Client: What surface does the binder cover on this target, a putative modified peptide from Xanthomonadaceae?

The target sequence is MATKNPSTPVAPVALEPAIADRLLDLLSTDNAFRRAFRKDPAAALVQIGHAPTQGNVDAELAFLRASLTVQHLATKERIAKARAEIRRMLTQGLAMIPIQLNVESKASRRVRK

The starting design, a 64-residue minibinder, is MEEKIRRKLRRARRLAEGKGPEAQYYLNLARFYFVLTAPEGSEEAEKEAESKIERAEREIRKAS

Predicted structure:
Amino acid sequence: MATKNPSTPVAPVALEPAIADRLLDLLSTDNAFRRAFRKDPAAALVQIGHAPTQGNVDAELAFLRASLTVQHLATKERIAKARAEIRRMLTQGLAMIPIQLNVESKASRRVRK
Amino acid sequence: MEEKIRRKLRRARRLAEGKGPEAQYYLNLARFYFVLTAPEGSEEAEKEAESKIERAEREIRKAS
């Protein structure tokens, strides 16, 4: 039986490093931008310079909105503290790339089971 | 609050062990929600993080 992929994610969406840095700067410092991001994260990314690179712009924007929308955005301080981890996720793509949790393992958690 | 969410992330990681790229995608998404939300800030934020992580766990279980 062939594998069915009804929940197959869209192609990976990776932000250019400069865009990821700009996003993180604004999310950690700018209340107006944080409000705009919560309202429509895909539009906010386009506003700061993200150029959709997929052949279907609407699908990419829908994916970004689905992946990045939260009702409760982390505080500026928490985002600043997690900046390196978030930057890695944004620049390596939110989809289809393995090994996204190396930071958790590097936090020296010793699990022997 | 945050402790409960970390336990759910550890469970998601175990569910994704040995599975292919789709499961790894949903694991990354679950981790991303933990760092993007403020679950330690309120019960509402904790419930949001739990809901999004649990949805990702369901996708991990479905994935091969």

Consultant: It covers a largely nonpolar face and the loop beside it. On the binder's second helix, Tyr25, Phe32 and Val35 lie against a patch that includes target Phe63, Ile86, Met89 and Leu94. On its third helix, Glu48 and Lys52 hydrogen-bond to the target loop from Thr69 to His72, and between these helices Glu40 forms a salt bridge with target Arg78. All structures and outcomes here are model predictions, not laboratory findings. Each design is compared with the template, meaning the best binder so far, and every swap is in the binder.

Client: What does Glu59 to Phe do, on the third helix?

Consultant: The modelled interaction is about as strong as before, so the template stays. Neither side chain keeps a contact with the target, leaving the new ring nothing to grip.

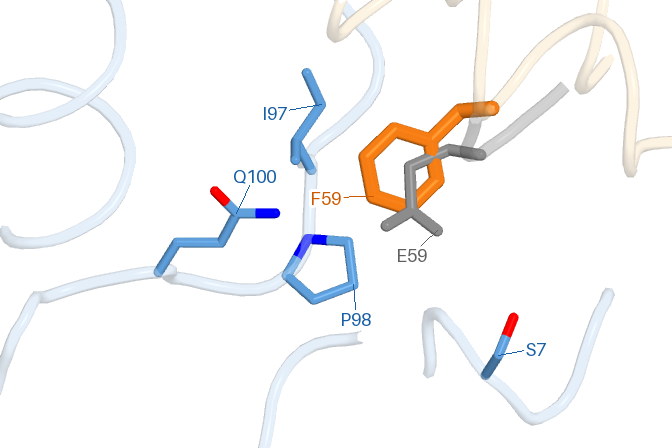
Glu59 to Phe with target Ser7, Ile97, Pro98 and Gln100, the old side chain in gray, the new in orange and the target's residues in blue. Dashes in these pictures mark polar contacts in a single prediction; only those that persist from model to model count as bonds in the text.

Client: And Leu27 to Gln, on the second helix?

Consultant: It is disfavored by the calculation and dropped. Leu27 has no lasting target contact, and the variant cannot be placed reliably, so contacts don't explain the loss. Leucine may help support the binder's own fold.

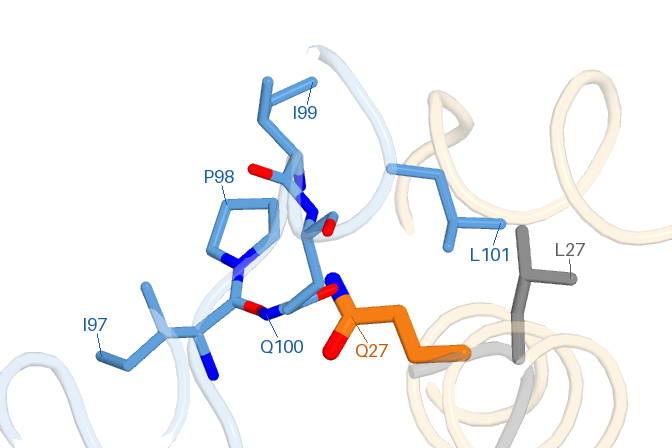
Leu27 to Gln, overlaid on the earlier pose, with target Ile97 through Leu101.

Client: How about Glu22 to Asp, Tyr33 to Met and Ala38 to Met?

Consultant: This is expected to be a weaker binder, and the template stands. Its position on the target is uncertain. Methionine cannot replace Tyr33's hydrogen bonds to the backbone of target Ala66 and Ser67, and it may crowd target Ala74, where Ala38 sits. Any of the three swaps could be responsible.

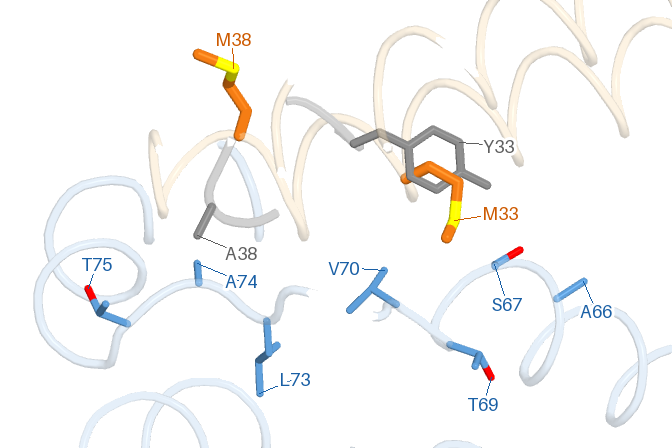
Tyr33 to Met and Ala38 to Met with target Ala66, Ser67, Val70 and Ala74.

Client: What of Phe32 to Met, Thr37 to Trp and Lys62 to Tyr?

Consultant: Predicted affinity hardly moves, so none is kept. The binder shifts, and Met32 retains Phe32's contacts with target Leu68 and Met89 while trading Leu94 for Leu90. Trp37 gives up threonine's contact with target Val70 and only grazes other residues. Position 62 stays out of contact.

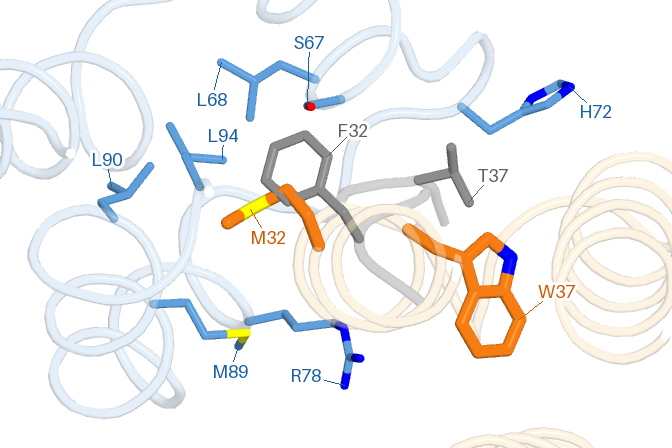
Phe32 to Met and Thr37 to Trp with target Leu68, His72, Met89, Leu90 and Leu94.

Client: Suppose the only swap is Thr37 to Ile.

Consultant: The modelled interaction gets stronger, and this becomes the template. At the end of the second helix, Ile37 keeps the contact with target Val70 and also reaches His72. Isoleucine is branched like threonine but larger and nonpolar, which probably lets it cover this spot better. Binder Tyr25 and Asn28 also gain hydrogen bonds to the target backbone.

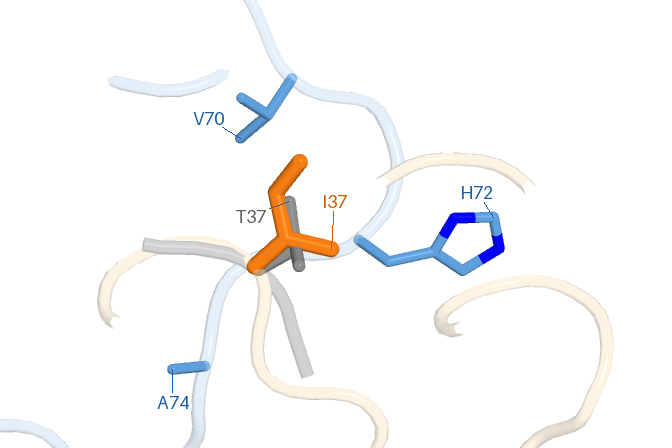
Thr37 to Ile with target Val70, His72 and Ala74.

Client: Then Glu22 to Val, Asn28 to Met and Ile37 to Tyr?

Consultant: They are expected to reduce affinity sharply and are discarded. No dependable arrangement emerges. Met28 cannot make asparagine's hydrogen bonds to the backbone of target Met89 and Gly93, and tyrosine may fit poorly where Ile37 meets target Val70 and His72. The effects can't be separated.

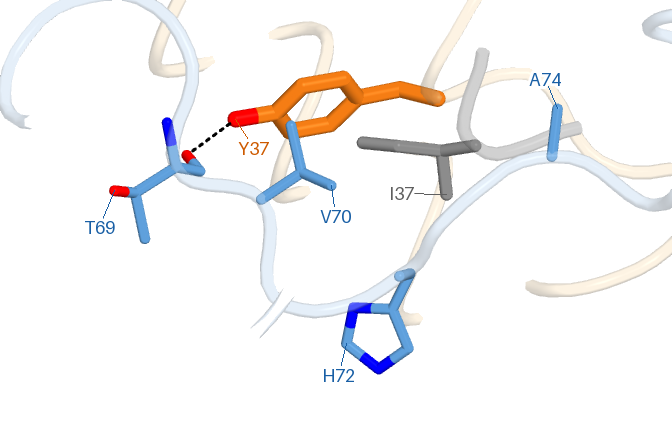
Ile37 to Tyr with target Thr69, Val70, His72 and Ala74.

Client: What happens with Leu29 to Ile and Glu44 to Arg?

Consultant: The calculation disfavors the pair, so the template holds. Leu29 only brushes target Ser67, as Glu44 does target His72, and the variant's placement is unclear. Such light contacts explain little, though isoleucine generally suits a helix less well than leucine.

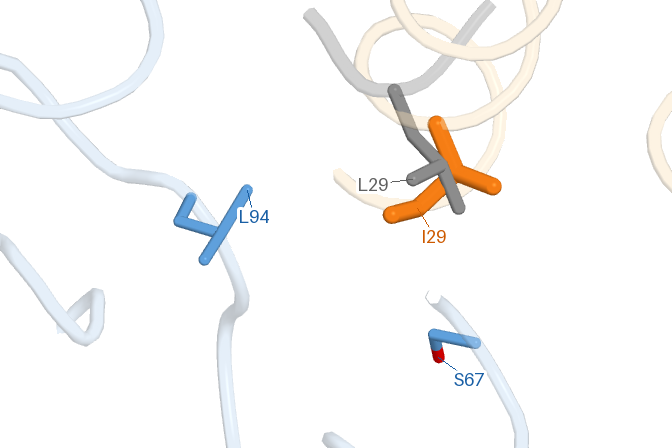
Leu29 to Ile with target Ser67 and Leu94.

Client: And Ala45 to Gly, on the third helix?

Consultant: Expected affinity is essentially unchanged, and alanine stays. Removing the methyl group leaves only a faint touch on target His72, while other contacts come and go. That methyl seems dispensable.

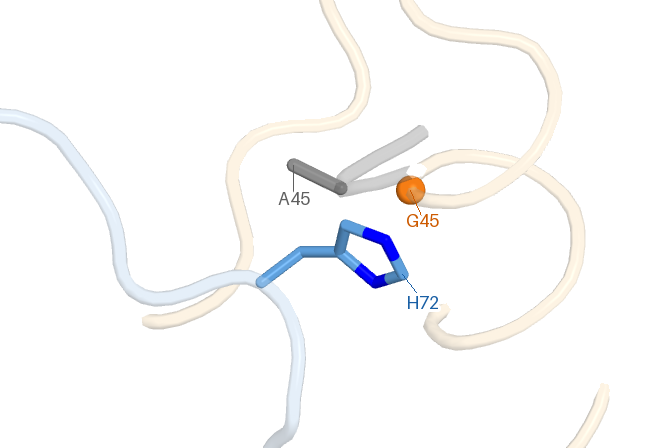
Ala45 to Gly with target His72.

Client: What about Tyr25 to Phe, Asn28 to Glu and Phe32 to Leu?

Consultant: The set is favored by the calculation and gives a new template. Phe25 loses tyrosine's hydrogen bonds to target Ser67 and Leu94, but nestles among Phe63, Leu94 and Ile97, a nonpolar setting that should suit it. Glu28 exchanges asparagine's backbone hydrogen bonds for a salt bridge with target Arg88. Leu32 keeps only target Met89 from phenylalanine's broader contacts. No single swap can be credited.

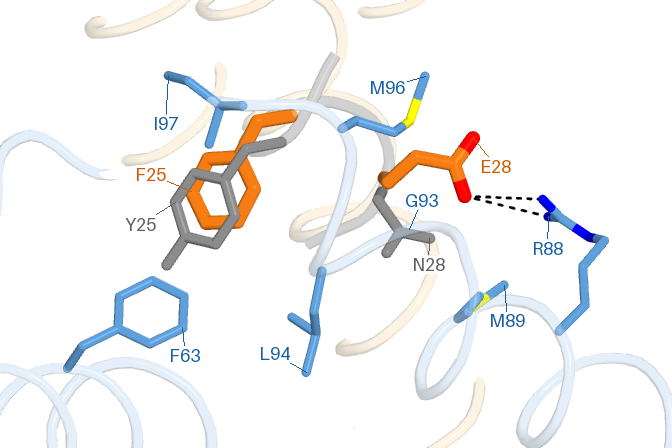
Tyr25 to Phe and Asn28 to Glu with target Phe63, Arg88, Leu94 and Ile97.

Client: How do Gln24 to Met, Ala45 to Gly and Lys47 to Arg fare?

Consultant: The calculation shows no real preference, so the template remains. Met24 touches target Met96 more lightly than glutamine does, Gly45 again loosens the contact with target His72, and position 47 has no steady partner either way.

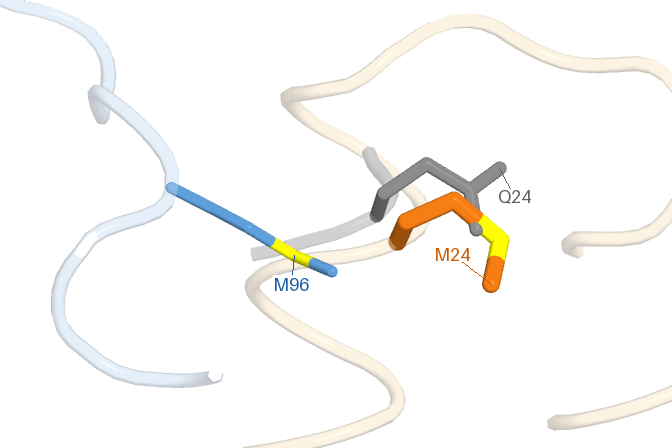
Gln24 to Met with target Met96.

Client: And Glu28 to Asn, Ala45 to Gly and Lys52 to Phe?

Consultant: The modelled interaction gets much weaker, and they are set aside. The binder has no trustworthy placement. The swaps remove Glu28's charge, which pairs with target Arg88, and Lys52's amino group, which hydrogen-bonds to the backbone of target Thr69. Since Gly45 is tolerated in earlier designs, those losses are the likelier causes.

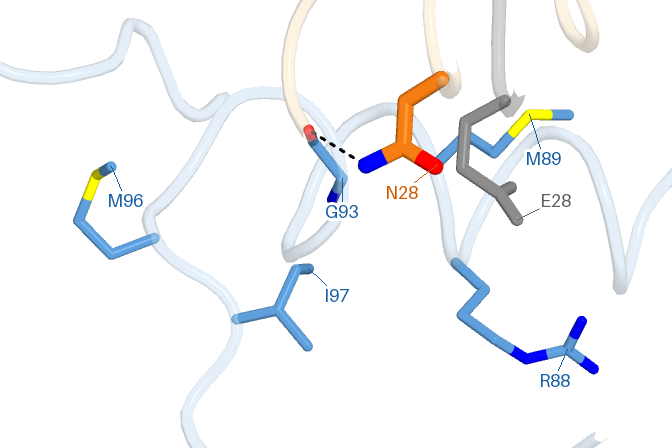
Glu28 to Asn with target Arg88, Met89, Gly93 and Met96.

Client: What does Glu22 to Val do by itself?

Consultant: It leaves predicted affinity about level and isn't adopted. Both side chains rest against target Ile97 from the start of the second helix, so this contact apparently doesn't need a charge.

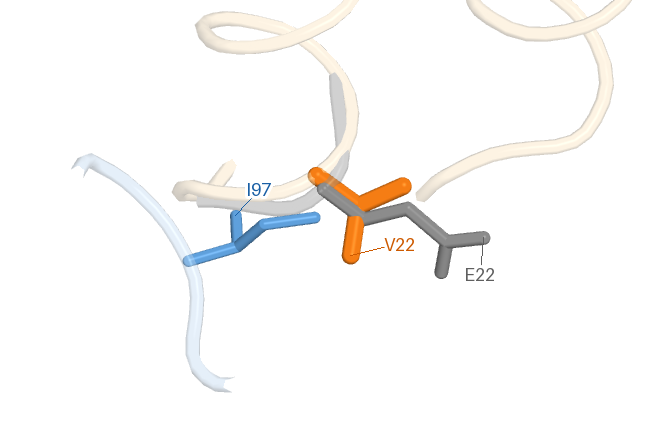
Glu22 to Val with target Ile97.

Client: How about Val35 to Leu with Ser42 to Asn?

Consultant: The result is expected to be a stronger binder and takes over as the template. Val35 touches target Ala82 and Ile86, whereas the longer leucine spans Glu85, Ile86 and Met89 on the same target helix. Position 42, in the binder's loop, contacts the target in neither form. Better packing by leucine is plausible, though Asn42 could help indirectly.

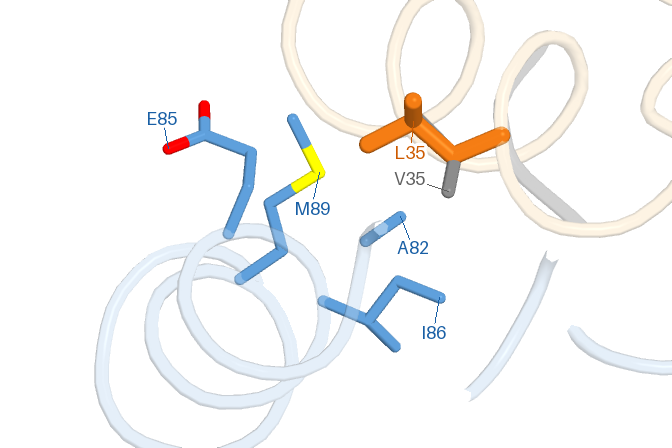
Val35 to Leu with target Ala82, Glu85, Ile86 and Met89.

Client: What comes of Glu22 to Asp, Glu28 to Gln and Tyr33 to His?

Consultant: Together they are expected to enhance affinity, and all three enter the template. His33 keeps tyrosine's hydrogen bond to the backbone of target Ser67 but loses its packing on Val70. Gln28 gives up the salt bridge with target Arg88, and Asp22 leaves target Ile97. Binder Leu32 gains target Leu90, but with so much lost, the contacts don't account for the improvement.

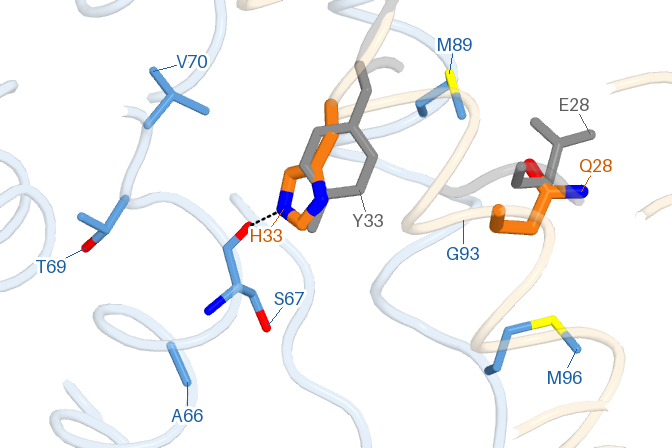
Tyr33 to His and Glu28 to Gln with target Ser67, Val70, Met89 and Met96.

Client: And Phe25 to Tyr, Lys52 to Phe and Ile53 to Val?

Consultant: A weaker binder is predicted, so the template is retained. Tyr25 still lies on target Phe63, adding Ala95 and Leu101, and position 53 makes no steady target contact. Phe52 loses lysine's hydrogen bond to the backbone of target Thr69. Both designs containing Phe52 fare worse, which suggests this bond matters, although neither isolates it.

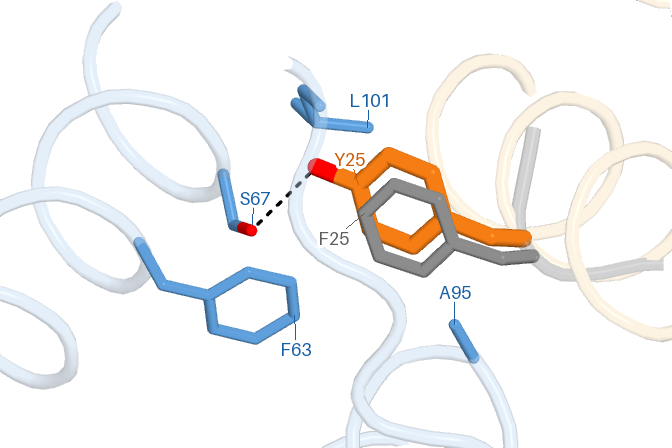
Phe25 to Tyr, with the old binder overlaid on the new pose, near target Phe63, Ser67, Ala95 and Leu101.

Client: What about Arg31 to Phe, Ile37 to Gln and Glu48 to Gln?

Consultant: The calculation strongly disfavors them, and none is carried forward. The binder sits differently. Phe31 lacks arginine's salt bridge with target Glu85 and lies on Ile97 and Ile99 instead. Gln48 loses glutamate's hydrogen bonds to target Gln71 and His72. Gln37 picks up bonds to that backbone, but apparently these don't compensate.

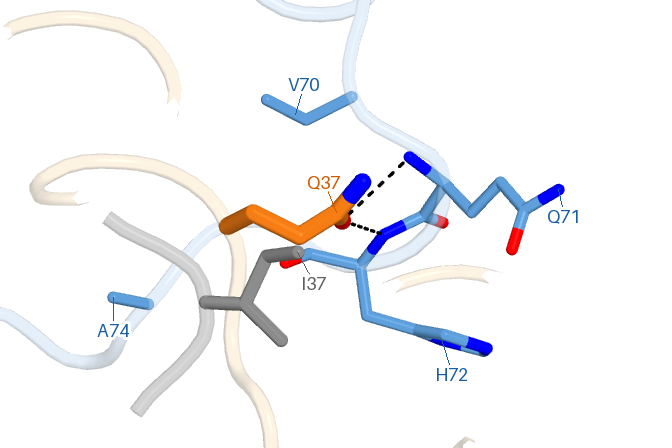
Ile37 to Gln with target Val70, Gln71, His72 and Ala74.

Client: And Tyr26 to Gln with Arg31 to Tyr?

Consultant: The modelled interaction gets stronger, making this the template. Tyr26 has no steady target contact, but in a shifted pose Gln26 hydrogen-bonds to target Asn5 and the backbone of Pro6. Tyr31 replaces the salt bridge to target Glu85 with a hydrogen bond, keeps Met89, and adds packing on Ile99 and Leu101 and a bond to the Asn102 backbone. The pair seems to engage both ends of the target chain, and either swap may drive the gain.

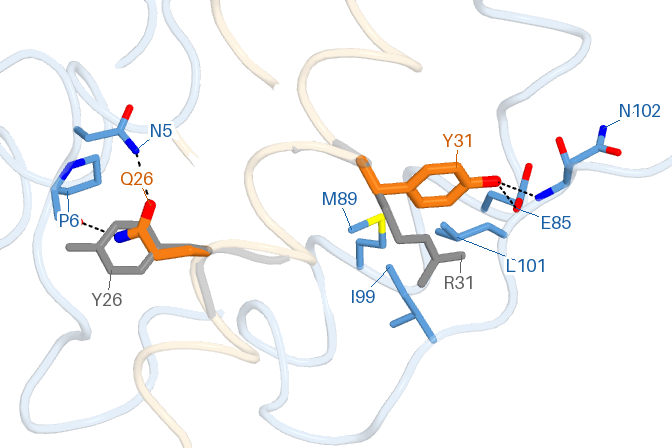
Arg31 to Tyr and Tyr26 to Gln, with the old binder overlaid on the new pose, near target Asn5, Pro6, Glu85, Ile99 and Leu101.

Client: What do Gln28 to Glu and Glu40 to Pro do?

Consultant: A large drop in affinity is expected, so the template stays. Gln28 now hydrogen-bonds to the backbone of target Ala95 and Ile97, while Glu28 merely rests on Met96. Glutamate cannot donate hydrogen bonds, which may matter in this pose, although an earlier template accommodates it. Pro40 loses the salt bridge with target Arg78. The binder also shifts, losing contacts with target Pro6, Ser7 and Thr8.

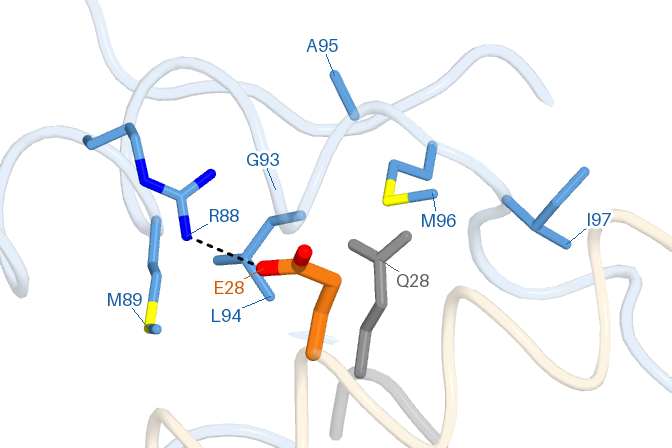
Gln28 to Glu with target Arg88, Ala95, Met96 and Ile97.

Client: How about His33 to Asn and Ser51 to Arg?

Consultant: They are roughly neutral in the calculation and aren't kept. Asn33 makes the same hydrogen bond to the backbone of target Ser67, so a ring seems unnecessary there. Arg51 just skims target Gln71, where serine has no steady contact.

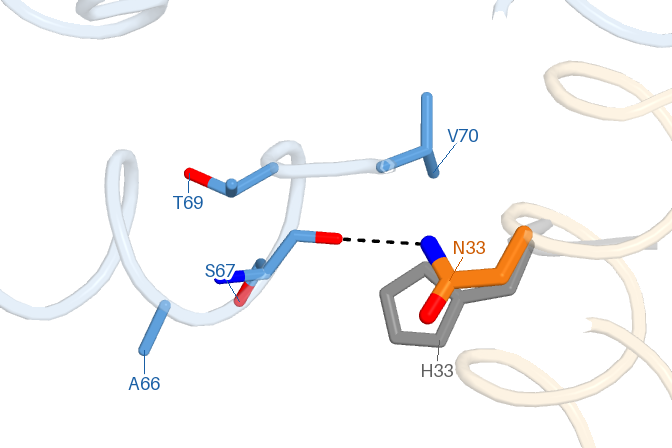
His33 to Asn with target Ala66, Ser67, Thr69 and Val70.

Client: Which design comes out best overall?

Consultant: The template that introduces Gln26 and Tyr31. It is expected to be a much stronger binder than the start, and its interface is predicted with confidence.

Its sequence is MEEKIRRKLRRARRLAEGKGPDAQFQLQLAYLHFLLIAPEGNEEAEKEAESKIERAEREIRKAS

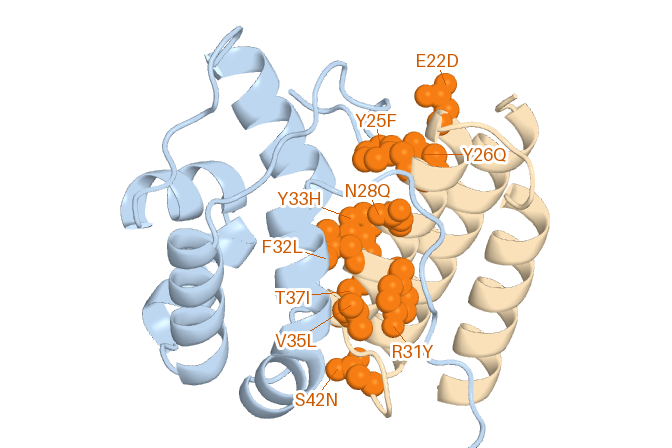
The final complex, with the target pale blue, the binder pale orange and side chains that differ from the start as orange spheres.

Client: So what does this target want from a binder?

Consultant: The predictions favor a nonpolar stripe along the binder's second helix: Phe25 against target Phe63 and Leu94, Leu32 against Met89 and Leu94, Leu35 against Ile86, and Ile37 against Val70. Ile37 has the clearest support, because its gain comes from a single swap.

Around that stripe they favor side chains that hydrogen-bond, often to the target's backbone: binder Gln26 for target Asn5 and Pro6, Gln28 for Ala95 and Ile97, and a donor such as histidine or asparagine at 33 for Ser67. Binder Tyr31 combines a bond to target Glu85 with packing on Met89, Ile99 and Leu101. The favored designs also keep Glu40 for target Arg78, and Glu48 and Lys52 for the target loop from Thr69 to His72.

The predictions argue against glutamine in place of binder Leu27. More tentatively, since these swaps come in groups, they argue against removing hydrogen bonds or salt bridges at binder positions 28, 33, 40, 48 and 52 without a replacement. Large aromatic side chains at 37, or at noncontacting positions such as 59 and 62, show no predicted benefit.